Side-chain substitutions in a minibinder against a bacterial hemerythrin-like protein

The surface covered by the binder was a largely helical, hydrophobic stretch of a bacterial hemerythrin-like domain-containing protein, interrupted by histidines and acidic residues and bordered by loops near the amino terminus. The binder was a 64-residue chain with two helices.

Target sequence: MALIQWKDDFSVQVKAFDTHHKRLIDLINGLHDSMLTGKHQETLGKTLKELHDYTRYHFGEEERLMTQHGFEGYRAHKLQHDNFVAKVQECIRKYETSRLTMTIDIMNFLRDWLKDHIFGTDKRYSGFFGSRGVA

Starting binder sequence: MSAREARKLALMIAQRDLESDFDMVIEMRRREARRRGEDPEEAVRELERRKARMREFFMELFRQ

Here is the predicted structure of the unmutated complex.
């Protein structure tokens, strides 16, 4: 049973993005299933390569649309994208060099990246208002 | 890392990715509506509803 089943409510009404998001969700479901079953180094290696291809392709399309439409914040988004790509590439190098054996290590790596680079916006917002005593 | 922690991380990655692109597309649609002289909030109303339902879906999965 898939961890995340695609729903129409996930559509951002941009066909290319919807296609990319469906692929990312499939990759995340596959990583989660691999962690539960403890299966196969080959499956993990293939999943890392697919994640790398996804980030290169998807982030490139997002950056193109950001520049085409003059988004403020393009530079901040590109920095987050570049950092994510670099982290995925480091995971691939570790897998190829040391035969990184555990999906859990990869998920820890992604968790650390999220805490440091993508997820931090909500923490900064919450911390700012919390310290001001708005409640 | 436990299986429960791995599940939460996978859900967080997926939700964050979807929400980021929702926000980007919503802002694009507002800008387009303003350029055409149309009401920007009307132009994005359905996307805002989808974003809200997506967030509710993930909140329910986090409770499990």
């Amino acid at each position: 049973m898939a961890l995340i089943q695609w729903k129409d409510d996930f559509s951002v009404q941009v066909k290319a993005f919807d296609t990319h998001h469906k692929r990312l969700i499939d990759l995340i479901n596959g990583l989660h299933d691999s962690m539960l079953t403890g299966k196969h180094q080959e499956t993990l290696g293939k999943t890392l390569k697919e994640l790398h291809d996804y980030t290169r392709y998807h982030f490139g399309e997002e950056e193109r649309l950001m520049t085409q439409h003059g988004f403020e914040g393009y530079r901040a988004h590109k920095l987050q994208h570049d950092n994510f790509v670099a982290k995925v590439q480091e995971c691939i190098r570790k897998y190829e060099t040391s035969r990184l054996t555990m999906t859990i290590d990869i998920m820890n790596f992604l968790r650390d990246w999220l805490k440091d680079h993508i997820f931090g916006t909500d923490k900064r917002y919450s911390g700012f208002f919390g310290s001001r005593g708005v409640a | 890392m436990s299986a429960r922690e791995a599940r939460k991380l996978a859900l967080m990655i997926a939700q964050r990715d979807l929400e980021s692109d929702f926000d980007m597309v919503i802002e694009m649609r507002r800008r387009e509506a303003r350029r055409r002289g149309e009401d920007p909030e009307e132009a994005v109303r359905e996307l805002e509803r989808r974003k809200a339902r997506m967030r509710e879906f993930f909140m329910e999965l986090f409770r499990q």

Nothing was measured in the laboratory: all structures were predicted, and each outcome was judged by how the modelled interface scored. Every design was made by substituting binder residues in the parent, the best design up to that point, and the parent stayed unless a design outscored it.

Design 1. Changing arginine 7 to glutamate, leucine 9 to glutamine, leucine 11 to tyrosine and arginine 29 to leucine gave a score far below the parent's. No reliable complex was predicted. The binder's Leu9 had rested on target Met107 and Arg111, Leu11 on target Leu3 and Ile4, and Arg29 had hydrogen-bonded to target Gln13. Both hydrophobic packing and a polar anchor may have suffered.

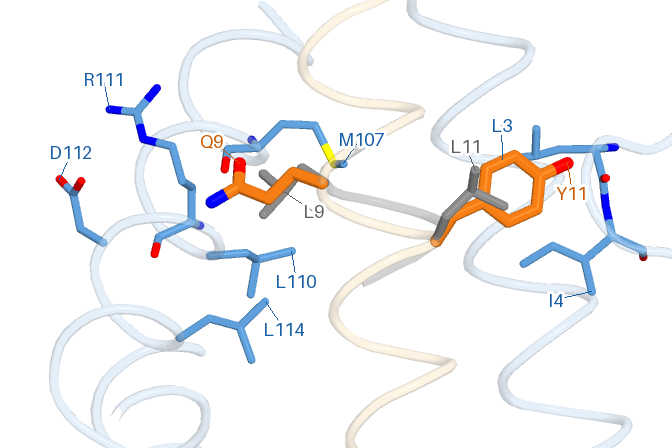
Leucine 11 to tyrosine and leucine 9 to glutamine, overlaid on the parent's pose near target Leu3, Ile4, Met107 and Arg111, with old side chains gray, new ones orange and target residues blue. Dashes in these pictures mark polar contacts in a single prediction; the text follows the consensus of the predictions, so the two can differ.

Design 2. With arginine 16 to histidine, glutamate 46 to histidine, leucine 47 to phenylalanine and phenylalanine 58 to tryptophan, the modelled interaction became much weaker. The binder's placement was uncertain. Its Leu47 had lain against target Val12 and Gln13, and Phe58 against target Ile4 and Phe10, where larger rings may not have fitted.

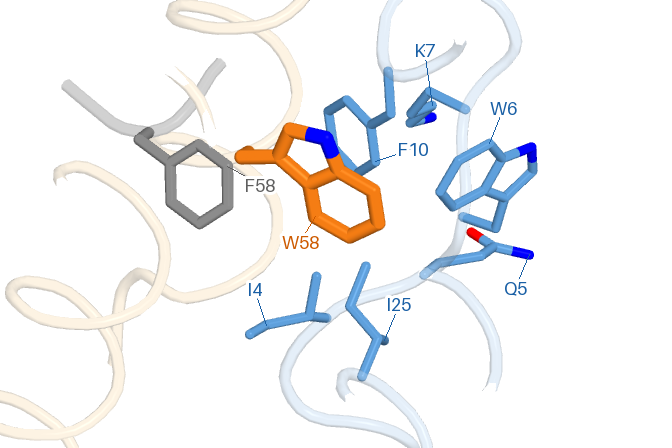
Phenylalanine 58 to tryptophan, overlaid on the parent's pose near target Ile4 and Phe10.

Design 3. Methionine 1 to threonine, arginine 31 to glutamine, phenylalanine 57 to tyrosine and phenylalanine 58 to lysine together scored far below the parent. No dependable binding mode emerged. Both binder phenylalanines had touched target Phe10, and lysine put a charge where a nonpolar ring had been, a plausible cost.

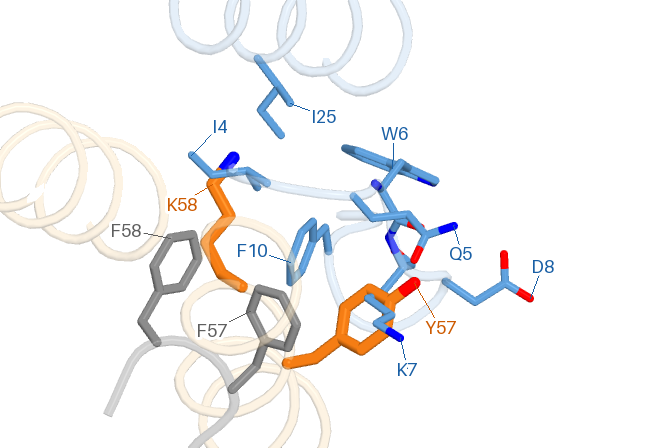
Phenylalanine 57 to tyrosine and phenylalanine 58 to lysine, overlaid on the parent's pose near target Ile4, Lys7 and Phe10.

Design 4. This design combined arginine 7 to glutamate, alanine 14 to tyrosine, phenylalanine 22 to tyrosine and methionine 28 to leucine, and it scored far lower. The complex could not be modelled with confidence. The binder's Ala14 had only grazed target Ile4 and Ile28, but that need not have meant room for a ring. Tyr22 also brought a hydroxyl to the site against target Phe10, Ser11 and Val12.

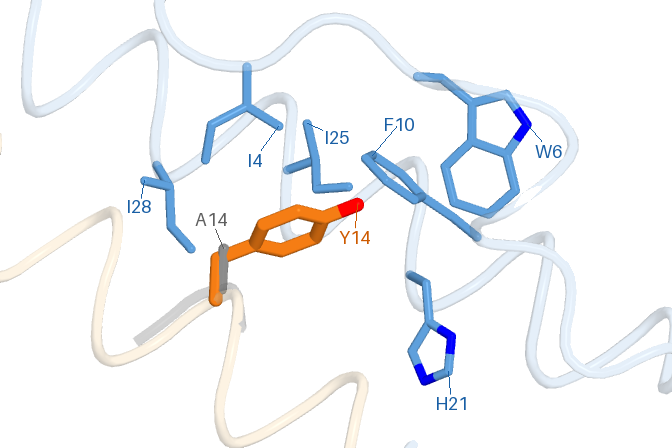
Alanine 14 to tyrosine, overlaid on the parent's pose near target Ile4 and Ile28.

Design 5. Alanine 14 to arginine, paired with phenylalanine 58 to tyrosine, greatly weakened the modelled interaction. The binder found no convincing position. Both substitutions added size and polarity near target Ile4, whose hydrocarbon side chain could offer no hydrogen bond in return.

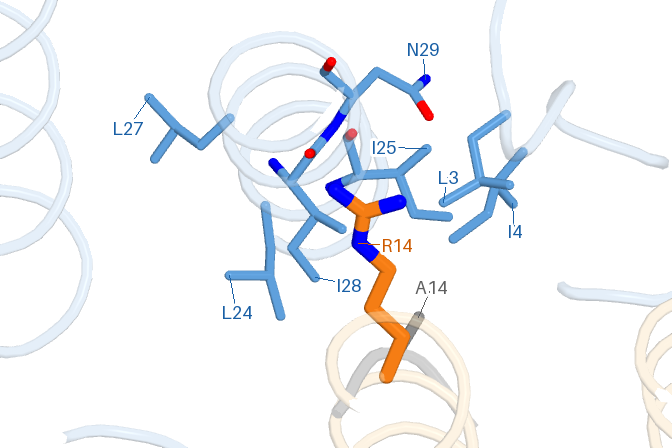
Alanine 14 to arginine, overlaid on the parent's pose near target Ile4, Leu24 and Ile28.

Design 6. After methionine 1 to glutamine and methionine 28 to glutamine, the score fell far below the parent's. No trustworthy pose remained. The binder's Met1 had contacted target Met107 and Asn108, and Met28 target His69 and Phe71. Glutamine has a similar length, but its amide is less suited to nonpolar packing.

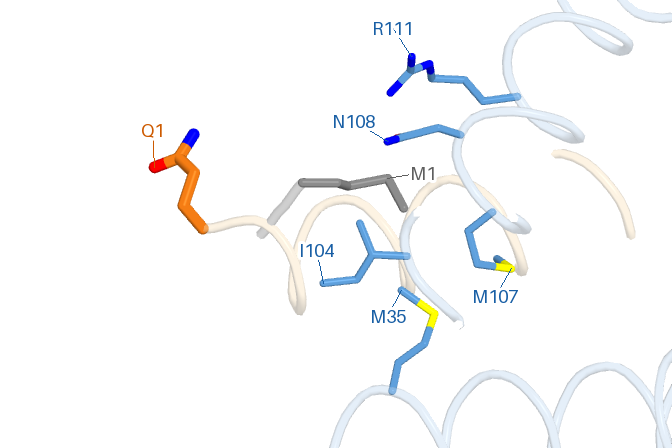
Methionine 1 to glutamine, overlaid on the parent's pose near target Met107 and Asn108.

Design 7. Leucine 18 to methionine and methionine 28 to leucine made the modelled interaction much weaker. The prediction settled on no clear arrangement. The binder's Leu18 had met target Phe10 and His21, and both sites stayed hydrophobic, so the old contacts did not explain so large a loss.

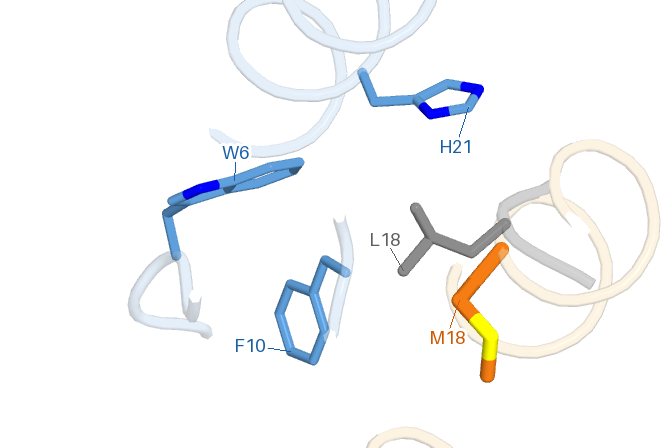
Leucine 18 to methionine, overlaid on the parent's pose near target Trp6, Phe10 and His21.

Design 8. Aspartate 17 to alanine with leucine 18 to isoleucine scored above the parent and was carried forward. The binder's Asp17 had touched target Leu24 while lying near the negative charge of target Glu62. Alanine made only light contacts and probably relieved that repulsion. Binder Ile18 kept target His21 but lost Phe10. The whole binder also shifted, bringing its Met1 from target Met107 to Tyr95 and Met102, so the gain could not be assigned to one contact.

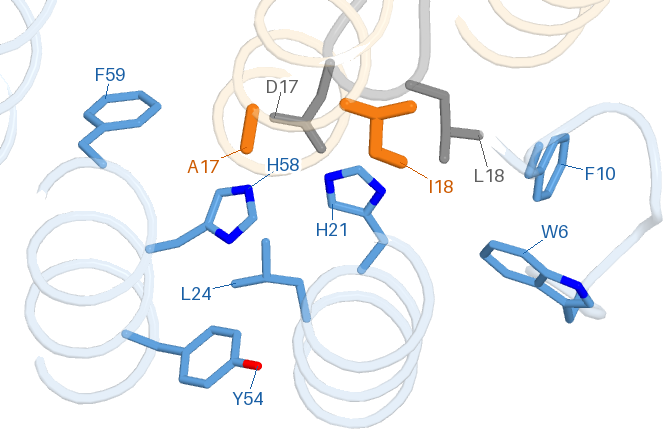
Aspartate 17 to alanine and leucine 18 to isoleucine, with target Phe10, His21, Leu24 and His58.

Design 9. Isoleucine 18 to phenylalanine, aspartate 23 to arginine, methionine 28 to phenylalanine and arginine 29 to glutamate scored below the parent. The binder's Phe18 reached beyond target His21 to Trp6, Phe10 and Ile25. However, binder Arg23 gave up contact with target Tyr125, and Glu29 lost the hydrogen bonds to target Gln13. Glutamate cannot donate to a backbone carbonyl as arginine can, and these losses may have outweighed the added packing.

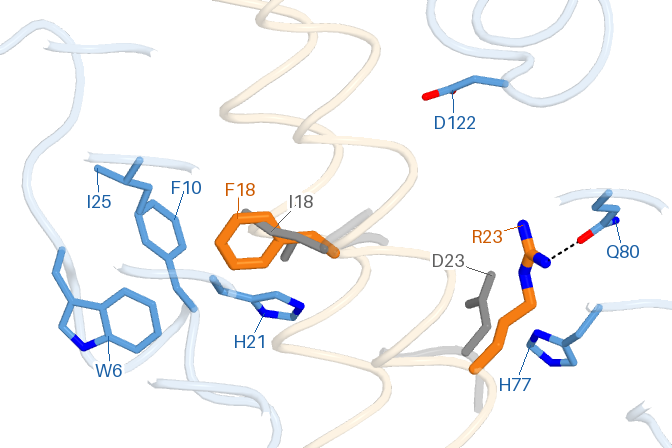
Isoleucine 18 to phenylalanine and aspartate 23 to arginine, with target Trp6, Phe10, His21, His77 and Gln80.

Design 10. When alanine 10 to lysine accompanied arginine 29 to glycine, the modelled interaction weakened sharply. The binder could not be placed reliably. Its Ala10 had faced target Ile28, Leu31 and Leu51, unpromising surroundings for a charge, while glycine removed the side chain that had bonded to target Gln13.

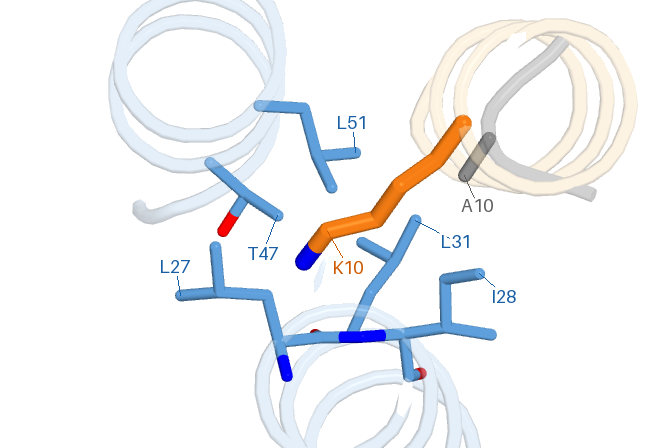
Alanine 10 to lysine, overlaid on the parent's pose near target Ile28, Leu31 and Leu51.

Design 11. Glutamate 5 to aspartate, isoleucine 18 to glycine, arginine 50 to lysine and arginine 53 to glutamine scored far below the parent. The predicted complex was unreliable. The binder's Glu5 had hydrogen-bonded to target Thr103, Arg50 to the backbone of target Asp8, and Arg53 had formed a salt bridge with target Asp9. Shorter side chains put all three links at risk, and glycine could not replace the packing against target His21.

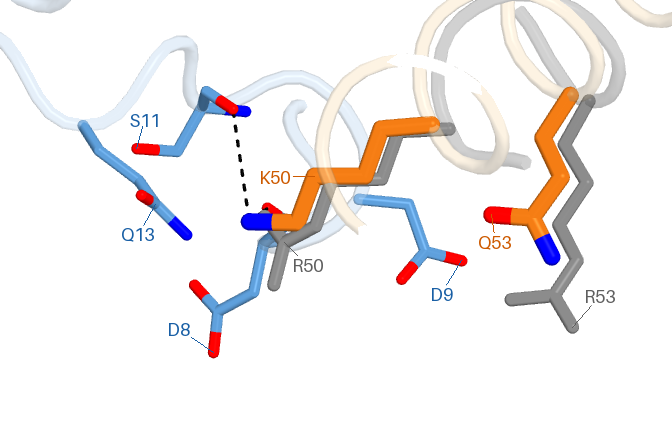
Arginine 50 to lysine and arginine 53 to glutamine, with target Asp8 and Asp9.

Design 12. A pairing of alanine 6 to glutamate and glutamate 46 to arginine left the modelled interaction much weaker. No confident placement resulted. The binder's Ala6 had sat against target Leu44, whereas Glu46 had scarcely reached target Gln13. A carboxylate beside the leucine was therefore the likelier cause.

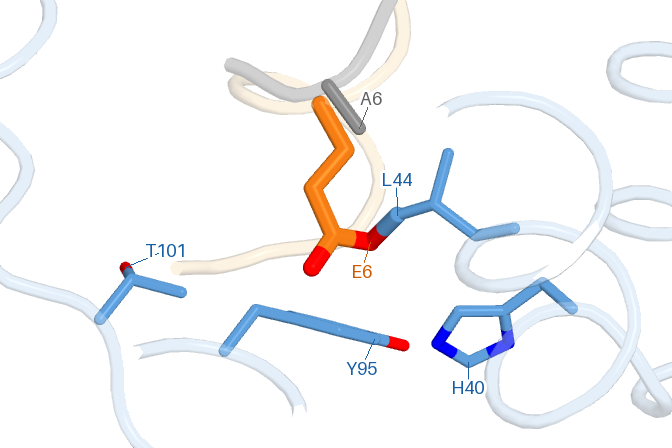
Alanine 6 to glutamate, with target His40, Leu44 and Tyr95.

Design 13. Arginine 7 to glycine and leucine 9 to tyrosine lowered the score. The binder shifted, its Gly7 lost the contact with target Met35, and Tyr9 lay against target Arg111 instead of Leu48 and Phe109. Several contacts reverted to those of the starting design, possibly undoing the benefit of the earlier shift.

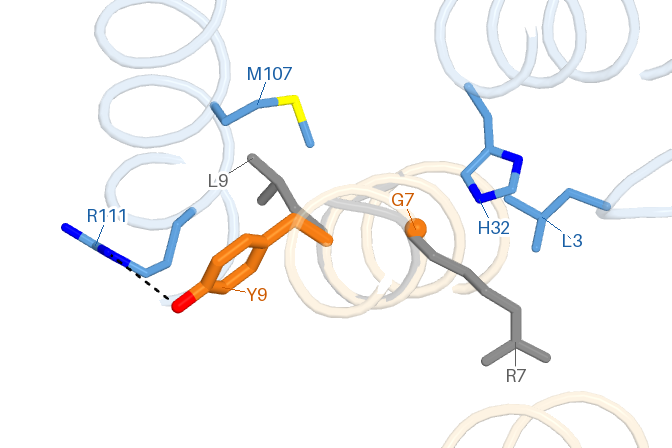
Leucine 9 to tyrosine and arginine 7 to glycine, with the parent overlaid on the new pose near target Leu3, His32, Met107 and Arg111.

Design 14. With methionine 12 to phenylalanine and isoleucine 18 to tyrosine, the modelled interaction was weaker. The binder's Phe12 kept target Leu110 and Trp113 and exchanged Phe109 for Phe84 and Leu114, while Tyr18 added target Phe10. Elsewhere, binder Leu9 lost target Phe109 and binder Arg53 its packing on target Asp9. The larger rings may have made local contacts at the expense of overall fit.

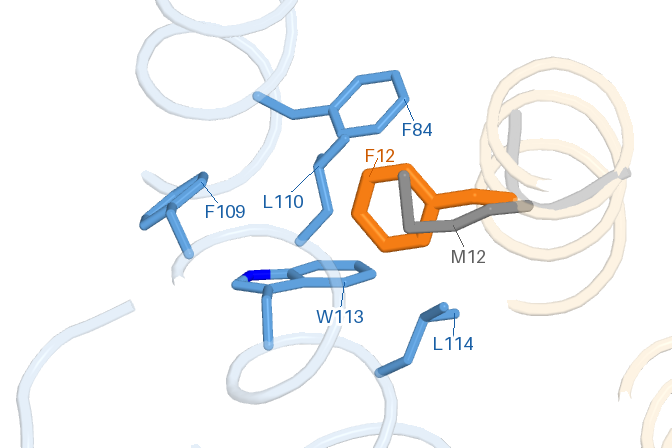
Methionine 12 to phenylalanine, with target Phe84, Phe109, Leu110, Trp113 and Leu114.

Design 15. Arginine 16 to alanine and aspartate 23 to glutamate scored about level with the parent, which was retained. The binder's Ala16 still touched target Phe84 and added Trp113, suggesting that the arginine's charge was dispensable. Binder Glu23 moved away from the like charge of target Asp122 but also left Tyr125, effects that may have cancelled.

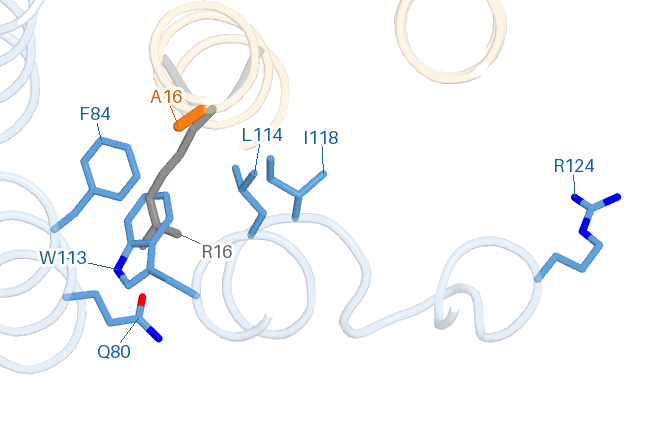
Arginine 16 to alanine, with target Phe84 and Trp113.

Design 16. Alanine 14 to glycine, arginine 16 to lysine, arginine 30 to lysine and arginine 31 to glutamate scored far above the parent and were carried forward. Local contacts changed little. The binder's Gly14 only brushed target Ile28, Lys16 kept target Phe84, Glu31 kept target Phe71, and position 30 still had no stable partner. Binder Arg55 gained a hydrogen bond to the backbone of target His117, but the contacts did not account for the size of the gain.

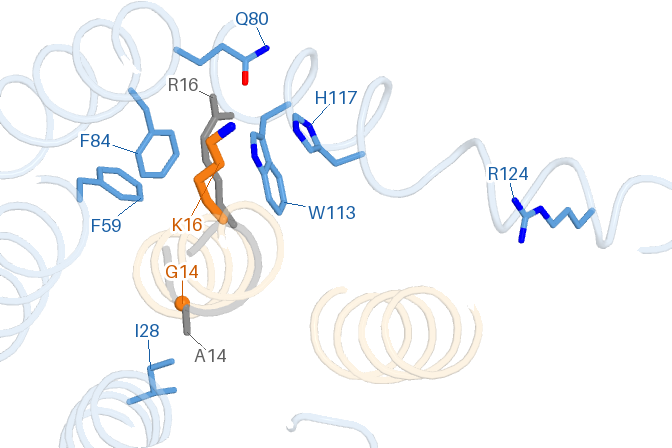
Arginine 16 to lysine and alanine 14 to glycine, with target Ile28, Phe84 and Trp113.

Design 17. Glutamate 5 to tyrosine and methionine 59 to tryptophan strengthened the modelled interaction, and this design became the parent. Both old side chains had been making only marginal contact. The binder's Tyr5 lay against target Cys91, Tyr95, Ile106 and Leu110 and hydrogen-bonded to the Cys91 backbone. Binder Trp59 spread across target Leu114, Lys115, Ile118 and Phe119. The rings apparently covered underused hydrophobic surface, although their separate contributions were unknown.

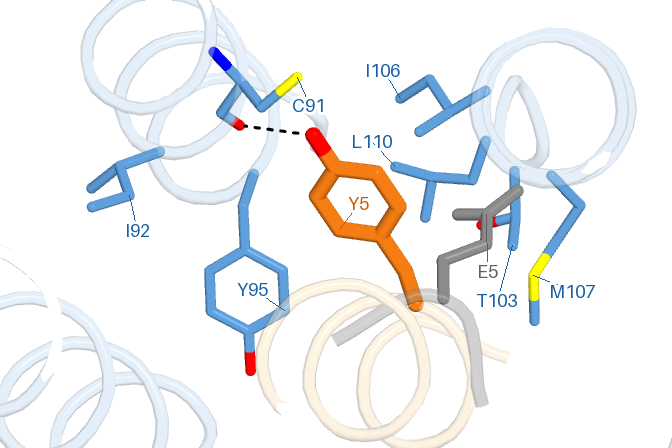
Glutamate 5 to tyrosine, with target Cys91, Tyr95, Ile106 and Leu110.

Design 18. Arginine 55 to phenylalanine with phenylalanine 62 to tyrosine scored far below the parent. The binder's Phe55 touched target His117 and Ile118 but could not make the arginine's hydrogen bonds to their backbones. Binder Tyr62 kept target Leu114 while losing Leu110 and Arg111. Either loss could have contributed.

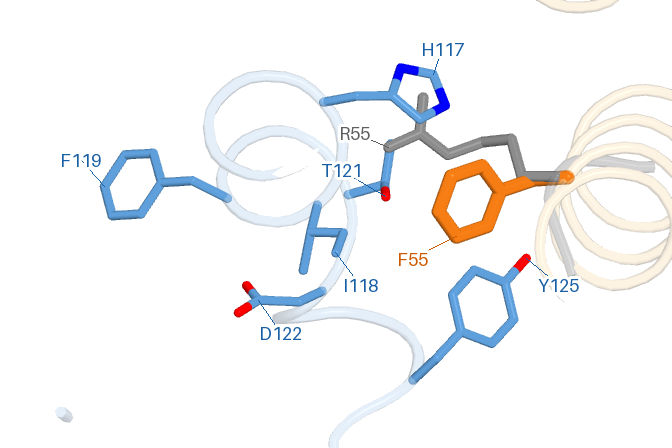
Arginine 55 to phenylalanine, with target His117, Ile118 and Phe119.

Design 17 was the best overall. It carried the substitutions of designs 8, 16 and 17 and scored far above the starting binder, with a confidently predicted interface.

Final binder sequence: MSARYARKLALMIGQKAIESDFDMVIEMRKEEARRRGEDPEEAVRELERRKARMREFFWELFRQ

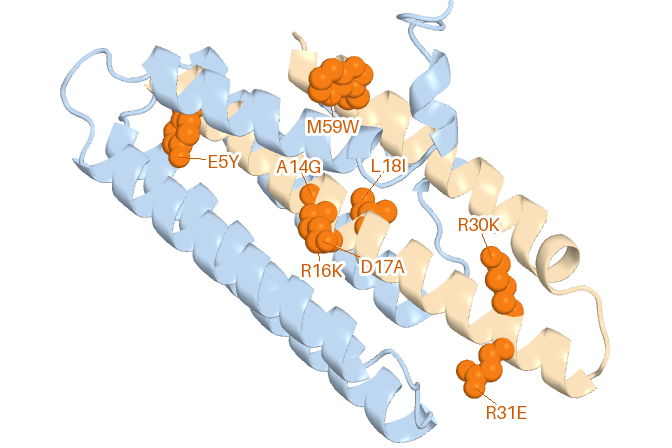
The final complex, with the target pale blue, the binder pale orange and side chains that differ from the start as orange spheres.

The predictions favored broad hydrophobic coverage of this target, with side-chain size matched to each site. On the binder's first helix, Tyr5 lay by target Cys91 and Tyr95, Leu9 by Leu48, Met12 by Trp113, Phe22 by Phe10 and Met28 by Phe71. Binder positions 6, 10, 14 and 17 were best left small and uncharged, with isoleucine at 18. On the second helix, binder Phe57 and Phe58 covered target Ile4, while Trp59 and Phe62 covered the patch around target Leu114.

The favored polar links came largely from binder arginines: Arg29 to target Gln13, Arg50 and Arg53 to target Asp8 and Asp9, and Arg55 to the backbone of target His117 and Ile118. Binder Asp21 hydrogen-bonded to target His21 and His58, and stayed despite lying near target Glu62. Because substitutions always came in groups, the cautions remained inferences: the predictions disfavored replacing those arginines or Phe58, placing charges at positions 6, 10, 14 or 17, and adding rings at positions such as 9, 12 and 18, where an aliphatic side chain already fitted.